The target is an ANR family transcriptional regulator: MKKLESYRDFSQHAAEMERAGAWKQAESAWEKAATVARRRENQEWAENRRLFCAHYVRYPARRPEVNHG

The starting antibody Fv, with heavy (H:) and light (L:) chains each numbered sequentially, is: VH: QVQLQQPGAELVKPGTSMKLSCKASGYTFTSYDMHWVKQRPGQGLEWIGMINPSSGGTKYNENFKSKATLTVDKSSSTAYMQFSSLTSEDSAVYYCVRYPFPLHESGDLNDYWGQGTTLTVSS VL: DIVLTQSPASLAVSLGQRATISCRASESLSETKRNFLHWYQQKPGQPPKLLIFRASKLKSGIPVRFSGSGSRTDFTLTINPVEADDVATYYCHQDYEIPFTFGSGTKLEIK

In silico complex, binder last:
């Protein structure tokens, strides 16, 4: 795994994890993105995305299909 | 019904360390960031930093990084600010603040401030 | 750091008249359609109290005689009409980018 240090790094990684259906990893990456964010707008975005991902961690049966193609 | 309880006053000697507390009640502690603000008598307000009570993640004003450490205890719904090596420049009122802009639109939008702890650092 | 410059530093206004307080930011506080500028009132011995958030939105429970306007770098708090209970110091505050900052304050008095 590449070392992630910035909001852009963490948010990009979180988005990749969402696309891959890796909801727990996406949730964790959004949490780190929110923590490193310097702008309030970015903190709010990351925190909203974290809760979006947490929903699918809590309710696996509701998860959308992952497209591997 | 939302309350942030802080000790009213603390008197300490220079060079000591201490921890100020802010006990929250009347809301879900982990749903709102906790901020800390310094105000010297007759002067303006300085933002010290903030902590996410759920994750423990922190952000600091660079001027306070070497002076203050923010922590929480989720089991007691209490936020703390730990001072290192106090000087007379640290004499001020310190507020904890539940920030009024929750992460989700489902939270209330009211700000809640503790009444402040008056810290006096005197030899 | 984003500097907030308030003017005037003190203001004396007759009861029933209009008070106008300015806050200028050293950088734009606007992103998308939101302004990250807020107004607080503080009376002696009390913590600050939020009046206006996101430049122009009145906090619940605050009288409608308080209003806010402006965007980007120039913001205004208006109190109309001024009442005796409004004697206080007023601060603008930005949470656009850390470190969050406050203006130096404006003391309002009744003349």
């Amino acid at each position: 795994m590449k070392k992630l240090e910035s909001y852009r790094d963490f948010s990009q990684h979180a988005a990749e994890m969402e696309r891959a259906g890796a909801w727990k990893q996406a949730e964790s990456a959004w949490e780190k993105a929110a923590t490193v964010a310097r702008r309030r707008e970015n903190q709010e975005w990351a925190e909203n995305r974290r809760l979006f991902c947490a929903h699918y961690v809590r309710y696996p049966a509701r998860r959308p299909e992952v497209n591997h193609g | 019904q939302v309350q942030l309880q802080q000790p009213g006053a603390e008197l300490v000697k220079p060079g000591t360390s201490m921890k100020l507390s802010c006990k929250a009640s009347g809301y879900t502690f982990t749903s709102y960031d906790m901020h800390w603000v310094k105000q010297r008598p007759g002067q303006g307000l300085e933002w010290i930093g903030m902590i996410n009570p759920s994750s423990g993640g922190t952000k600091y004003n660079e001027n306070f990084k070497s002076k203050a450490t923010l922590t929480v205890d989720k089991s007691s719904s209490t936020a703390y600010m730990q001072f290192s090596s106090l000087t007379s420049e640290d004499s001020a009122v310190y507020y904890c603040v539940r920030y009024p802009f929750p992460l989700h639109e489902s939270g209330d939008l009211n700000d809640y401030w503790g009444q402040g702890t008056t810290l006096t650092v005197s030899s | 750091d984003i500097v907030l410059t308030q003017s005037p530093a003190s203001l004396a206004v007759s009861l029933g008249q209009r008070a106008t307080i300015s806050c200028r930011a050293s950088e734009s506080l606007s992103e998308t359609k939101r302004n990250f500028l807020h107004w607080y009132q503080q009376k002696p011995g009390q913590p600050p109290k939020l009046l206006i958030f996101r430049a122009s939105k009145l906090k619940s429970g605050i009288p409608v005689r308080f209003s806010g306007s402006g965007s980007r770098t120039d913001f205004t708090l208006t109190i109309n009409p001024v009442e005796a209970d409004d004697v206080a110091t007023y601060y603008c505050h930005q949470d656009y980018e850390i470190p969050f900052t406050f203006g130096s304050g404006t003391k309002l008095e009744i003349k």

All structures and binding outcomes here are computed predictions, not measurements.

What does threonine in place of L:Ile98, in CDR-L3, do? The substitution is predicted to be tolerated, and the parent, the best design so far, stays. Packing and one hydrogen bond to the target's Arg38 disappear, but the backbone-to-backbone bond survives, suggesting that the main chain matters most here.

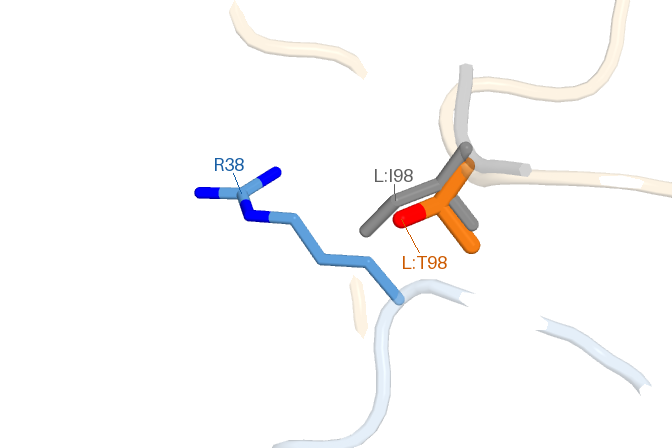
Threonine in place of L:Ile98 beside Arg38, with the old side chain gray, the new one orange and target residues blue. The close-ups each come from a single predicted structure, whose polar contacts are dashed; the text counts only contacts that most of the models share.

How does a variant fare with glycine in place of H:Ser55, histidine in place of H:Tyr99, leucine in place of H:Phe101 and serine in place of L:Arg34? It is predicted to bind far worse and is dropped. No reliable pose emerges. Removing L:Arg34's salt bridges to the target's Glu41 and Glu44 may contribute, as may shortening H:Ser55 against Glu31.

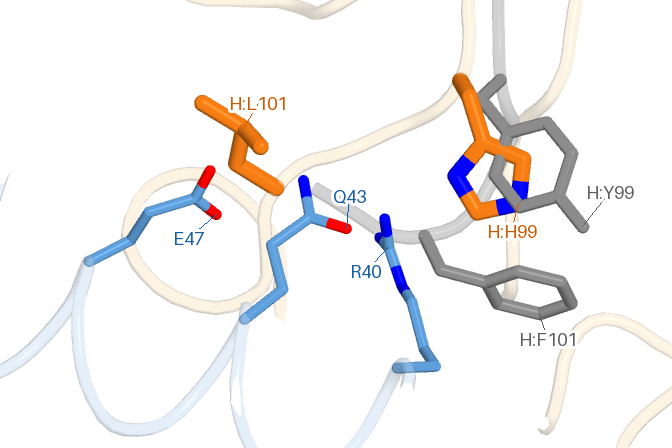
Leucine at H:101 and histidine at H:99, laid onto the parent's pose near Arg40, Gln43 and Glu47.

What about asparagine in place of H:Asp33 (CDR-H1), arginine in place of H:Asn52 (CDR-H2) and threonine in place of L:Ile98? Together they are predicted to stabilize the complex, and this variant becomes the parent. Where asparagine only grazed the target's Glu47, the long, positive H:Arg52 forms salt bridges with Glu31 and Glu47 and packs against Ala34 and Thr35. H:Asn33 gives up bonds to Arg40 and Gln43 but removes a negative charge near Glu47. The threonine was neutral alone, so the heavy-chain pair probably supplies the gain.

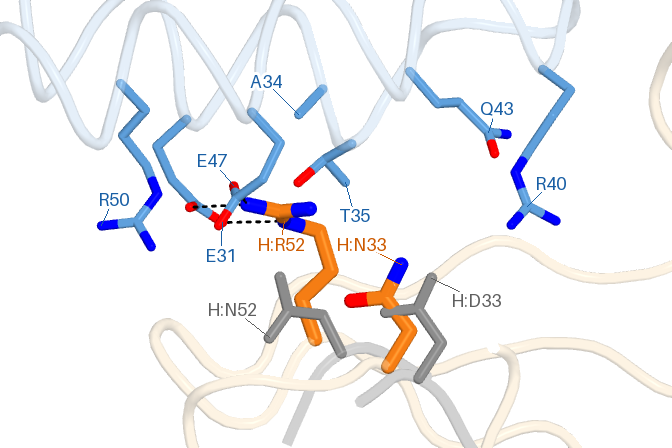
Arginine at H:52 and asparagine at H:33, with Glu31, Arg40 and Glu47.

What follows from serine in place of H:Gly57, lysine in place of H:Pro102, isoleucine in place of L:Thr98 and histidine in place of L:Phe100? The predicted effect is negative, so the parent stays. H:Ser57 and H:Lys102 gain hydrogen bonds to the target's Lys32 and Asn48, respectively. However, H:Arg52 leaves Ala34, and H:Ser55 and H:Lys59 lose hydrogen bonds to Glu31 and Val36, hinting that CDR-H2 sits less well.

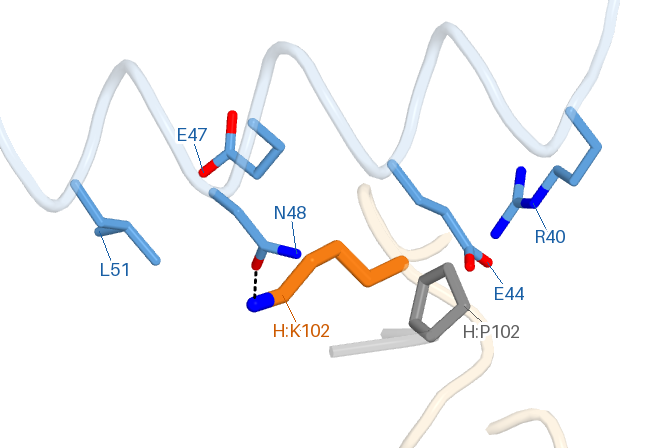
Lysine in place of H:Pro102, near Glu44, Glu47 and Asn48.

How does binding respond to phenylalanine in place of H:Ser54, glutamine in place of L:Glu31, lysine in place of L:Phe36 and methionine in place of L:Tyr96? This variant is predicted to bind worse and is set aside. H:Phe54 gains packing against the target's Glu31 and Arg50. That apparently cannot offset the light chain's lost salt bridge and tyrosine contacts with Arg39, or its lost aromatic packing against Arg40 and Glu41.

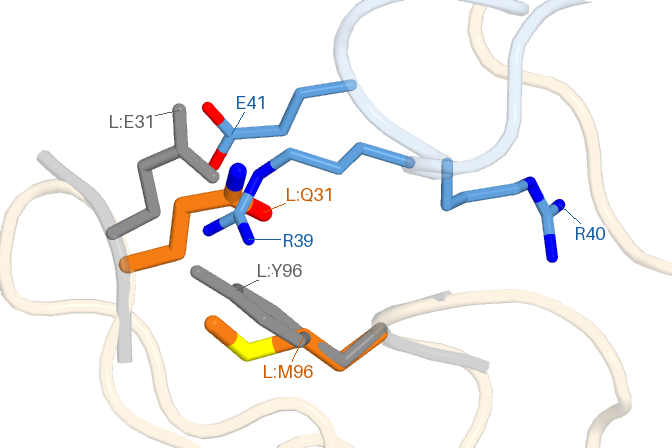
Methionine at L:96 and glutamine at L:31, with Arg39, Arg40 and Glu41.

What happens with aspartate in place of H:Ser54, asparagine in place of H:Tyr99 and aspartate in place of L:Tyr96? The combination is predicted to destabilize the complex severely and is discarded. Despite its complementary charge, L:Asp96 does not replace tyrosine's hydrogen bond and packing with the target's Arg39. Neither new heavy-chain residue makes steady contact, and H:Pro100 loses its backbone bond to Arg40.

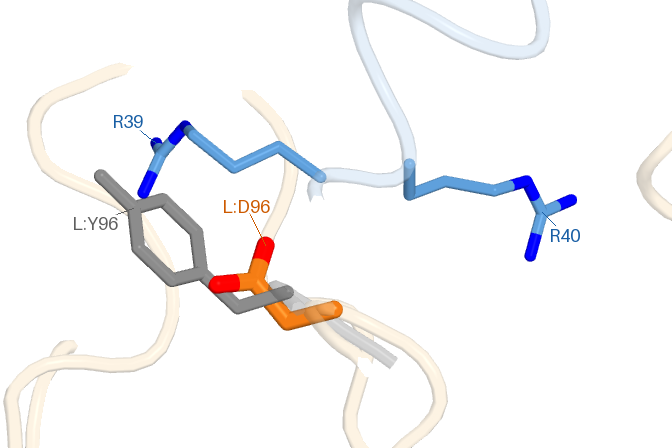
Aspartate in place of L:Tyr96, beside Arg39 and Arg40.

What does lysine in place of H:Gly57, in CDR-H2, do alone? It is predicted to be highly damaging, so glycine stays. Glycine lies lightly against the target's Thr35, whereas the variant has no dependable pose. A long, positive side chain may crowd this helix and repel Lys32.

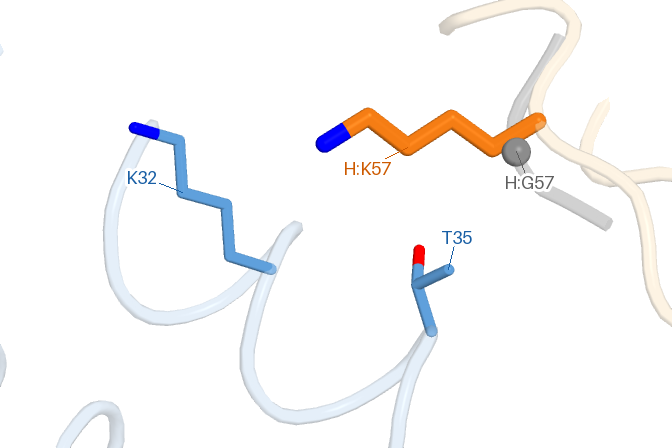
Lysine in place of H:Gly57, with Lys32 and Thr35.

How about aspartate in place of H:Ser55 and arginine in place of both L:Phe36 and L:Phe100? The predicted effect is strongly negative, and none is kept. The pose is too uncertain to read, but repulsion is plausible: the aspartate replaces a hydrogen-bond partner of the target's Glu31, and the arginines go where aromatic rings bordered Arg40 and Arg38.

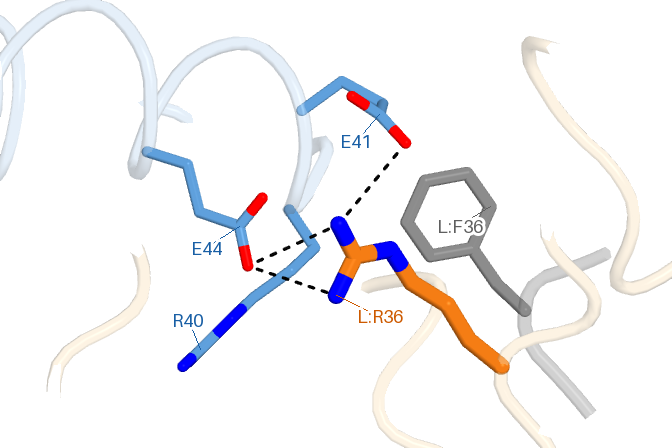
Arginine in place of L:Phe36, with Arg40, Glu41 and Glu44.

What comes of histidine in place of H:Arg52, tyrosine in place of H:Leu103 and tyrosine in place of L:Phe100? Binding is predicted to be far worse, leaving the parent unchanged. The shorter, mostly neutral histidine only hydrogen-bonds to the target's Glu47, forfeiting arginine's salt bridges and packing. This likely outweighs H:Tyr103's added packing against Glu44 and Trp45 and L:Tyr100's hydrogen bond to Gln43.

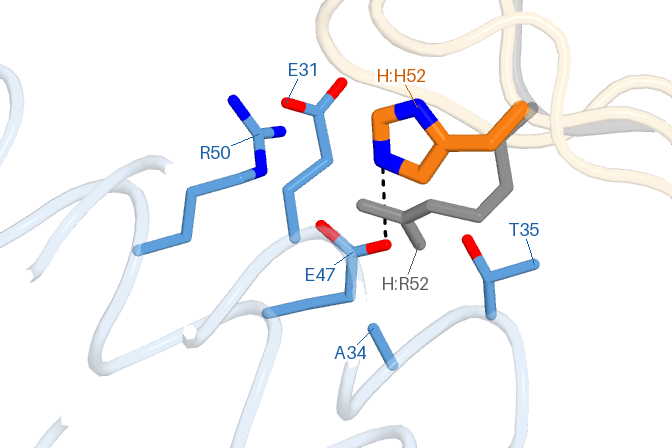
Histidine in place of H:Arg52, with Glu31, Ala34, Thr35 and Glu47.

What is the effect of tyrosine in place of L:Asp95, in CDR-L3? It is predicted to destabilize the complex greatly and is rejected. A salt bridge with the target's Arg40 gives way to packing. Either the lost charge or the added bulk could be responsible.

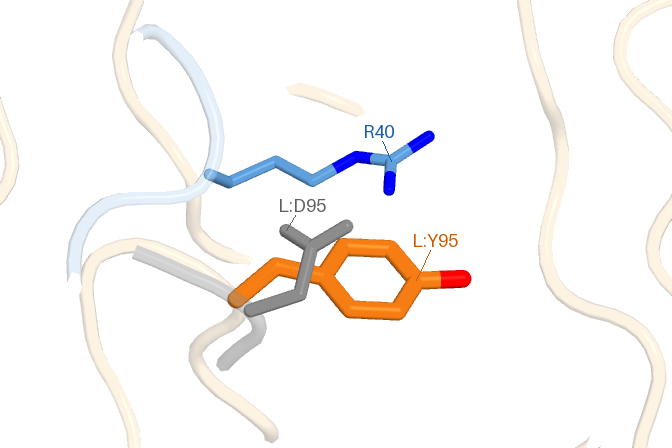
Tyrosine in place of L:Asp95, beside Arg40.

What results from aspartate in place of H:Gly57, lysine in place of H:Phe101, leucine in place of H:Pro102 and serine in place of L:Glu31? The set is predicted to be advantageous and becomes the parent. In CDR-H3, leucine extends proline's packing from the target's Glu44 to Glu47 and Asn48, while lysine lies against the acidic Glu47, though also near Arg50. In CDR-L1, serine sacrifices the Arg39 salt bridge but replaces a like-charge encounter with Glu41 with a hydrogen bond. H:Asp57 pairs with Lys32. Individual contributions cannot be separated from this variant.

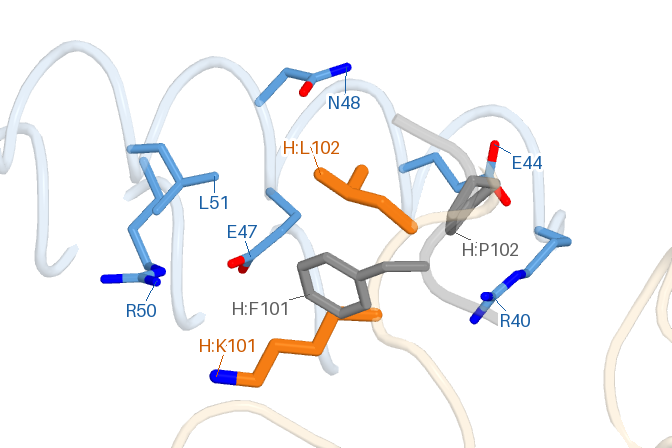
Leucine at H:102 and lysine at H:101, with Glu44, Glu47, Asn48 and Arg50.

What if glycine returns in place of H:Asp57? The variant is predicted to bind better and becomes the parent. The salt bridge to the target's Lys32 vanishes, but H:Arg52 regains Ala34, H:Ser55 regains its hydrogen bond to Glu31, and H:Lys59 packs against Val36. Serine and aspartate both accompanied losses at neighboring residues, and lysine left no clear pose, so glycine probably lets the loop settle against the helix. The previous gain evidently came despite the aspartate.

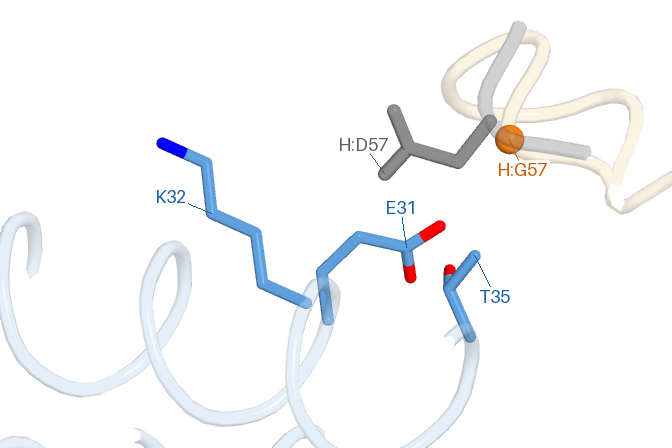
Glycine in place of H:Asp57, near Glu31, Lys32 and Thr35.

How do arginine in place of H:Asn33, valine in place of H:Thr58, phenylalanine in place of H:Leu102 and aspartate in place of L:Ser31 perform? They are predicted to be damaging together and are not retained. H:Phe102 reaches the target's Leu51 and H:Arg33 bonds to Gln43, but H:Arg33 near Arg40 and L:Asp31 near Glu41 bring like charges together. These, with the serine's lost hydrogen bond, may explain the decline.

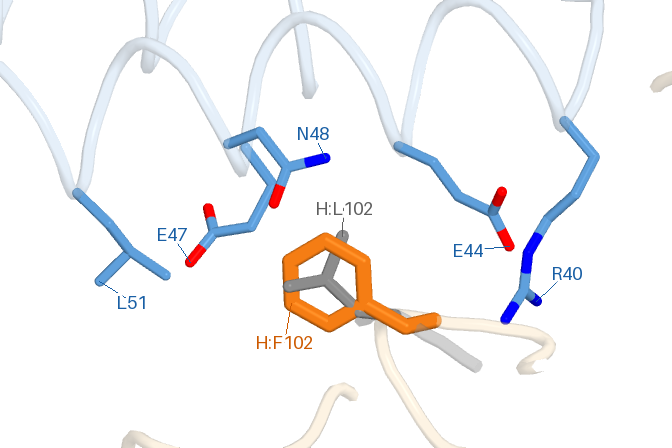
Phenylalanine in place of H:Leu102, with Glu44, Glu47, Asn48 and Leu51.

What about threonine in place of H:Ser55, aspartate in place of H:Tyr99, arginine in place of L:Tyr96 and lysine in place of L:Thr98? The predicted effect is negative, and the parent stands. H:Asp99 and L:Arg96 form salt bridges with the target's Arg40 and Glu41, respectively, and L:Lys98 bonds to Ala37 and Gln43. The cost may lie in a positive charge replacing tyrosine beside Arg39, and in CDR-H2 losing contacts from Glu31 to Val36.

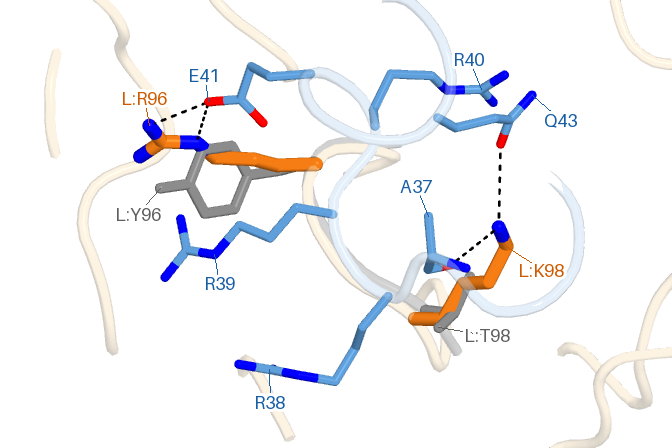
Arginine at L:96 and lysine at L:98, with Arg38, Arg39, Glu41 and Gln43.

What does asparagine in place of L:Asp95 do? It is predicted to leave binding about the same, so aspartate stays. In this parent, either residue only brushes the target's Arg40. Tolerance of a similarly sized neutral residue suggests that tyrosine's problem was bulk, although tyrosine was tried in a different parent.

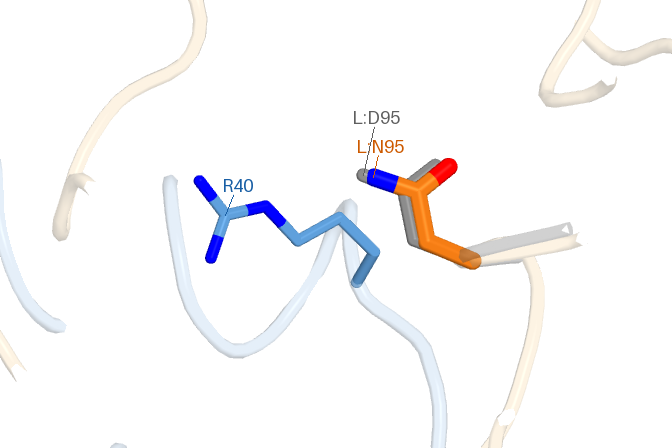
Asparagine in place of L:Asp95, beside Arg40.

And lysine in place of L:Glu97, in CDR-L3? The charge reversal is predicted to be tolerated, with no gain, and the parent stays. A salt bridge with the target's Arg38 becomes a like-charge pairing, yet packing against Arg38 and Arg39 persists. That packing may matter more than charge here.

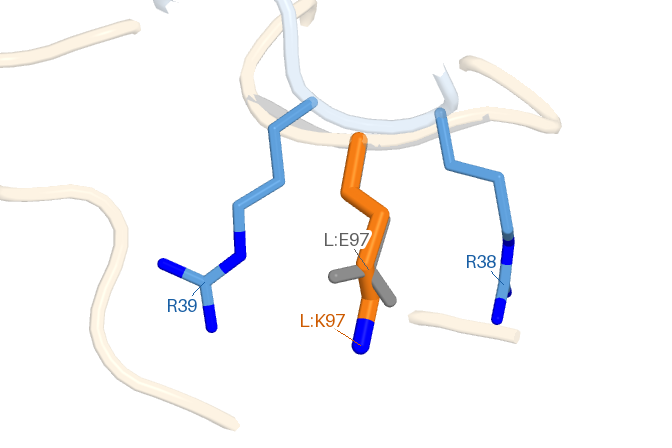
Lysine in place of L:Glu97, with Arg38 and Arg39.

The best design carries H:Asn33, H:Arg52, H:Lys101, H:Leu102, L:Ser31 and L:Thr98. It has a confidently modelled interface and is predicted to bind far better than the start: VH: QVQLQQPGAELVKPGTSMKLSCKASGYTFTSYNMHWVKQRPGQGLEWIGMIRPSSGGTKYNENFKSKATLTVDKSSSTAYMQFSSLTSEDSAVYYCVRYPKLLHESGDLNDYWGQGTTLTVSS VL: DIVLTQSPASLAVSLGQRATISCRASESLSSTKRNFLHWYQQKPGQPPKLLIFRASKLKSGIPVRFSGSGSRTDFTLTINPVEADDVATYYCHQDYETPFTFGSGTKLEIK

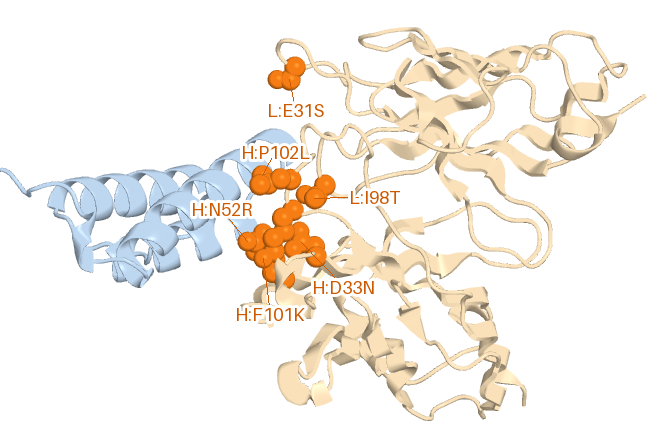
The final complex, with the target pale blue, the binder pale orange and side chains that differ from the start as orange spheres.

Against this target's helices, the predictions favor a long, positive side chain at H:52 spanning Glu31 and Glu47, supported by H:Ser55 bonding to Glu31, glycine at H:57 and H:Lys59 against Val36 to Arg38. Leucine at H:102, lysine at H:101 and neutral polar residues at H:33 and L:31 also appear suitable, though none was tried alone. L:Arg34 and L:Arg54 supply positive partners for Glu44.

Along the target's Arg38 and Arg39 loop and the adjoining Arg40, the predictions favor backbone hydrogen bonds from L:96, L:98 and H:100, with aromatic packing from L:Tyr96, L:Phe36 and H:Tyr99. They disfavor side chains at H:57, bulk at L:95 and, less certainly, like charges beside Arg40 or Glu41. A new salt bridge is not expected to help if it unseats neighboring contacts.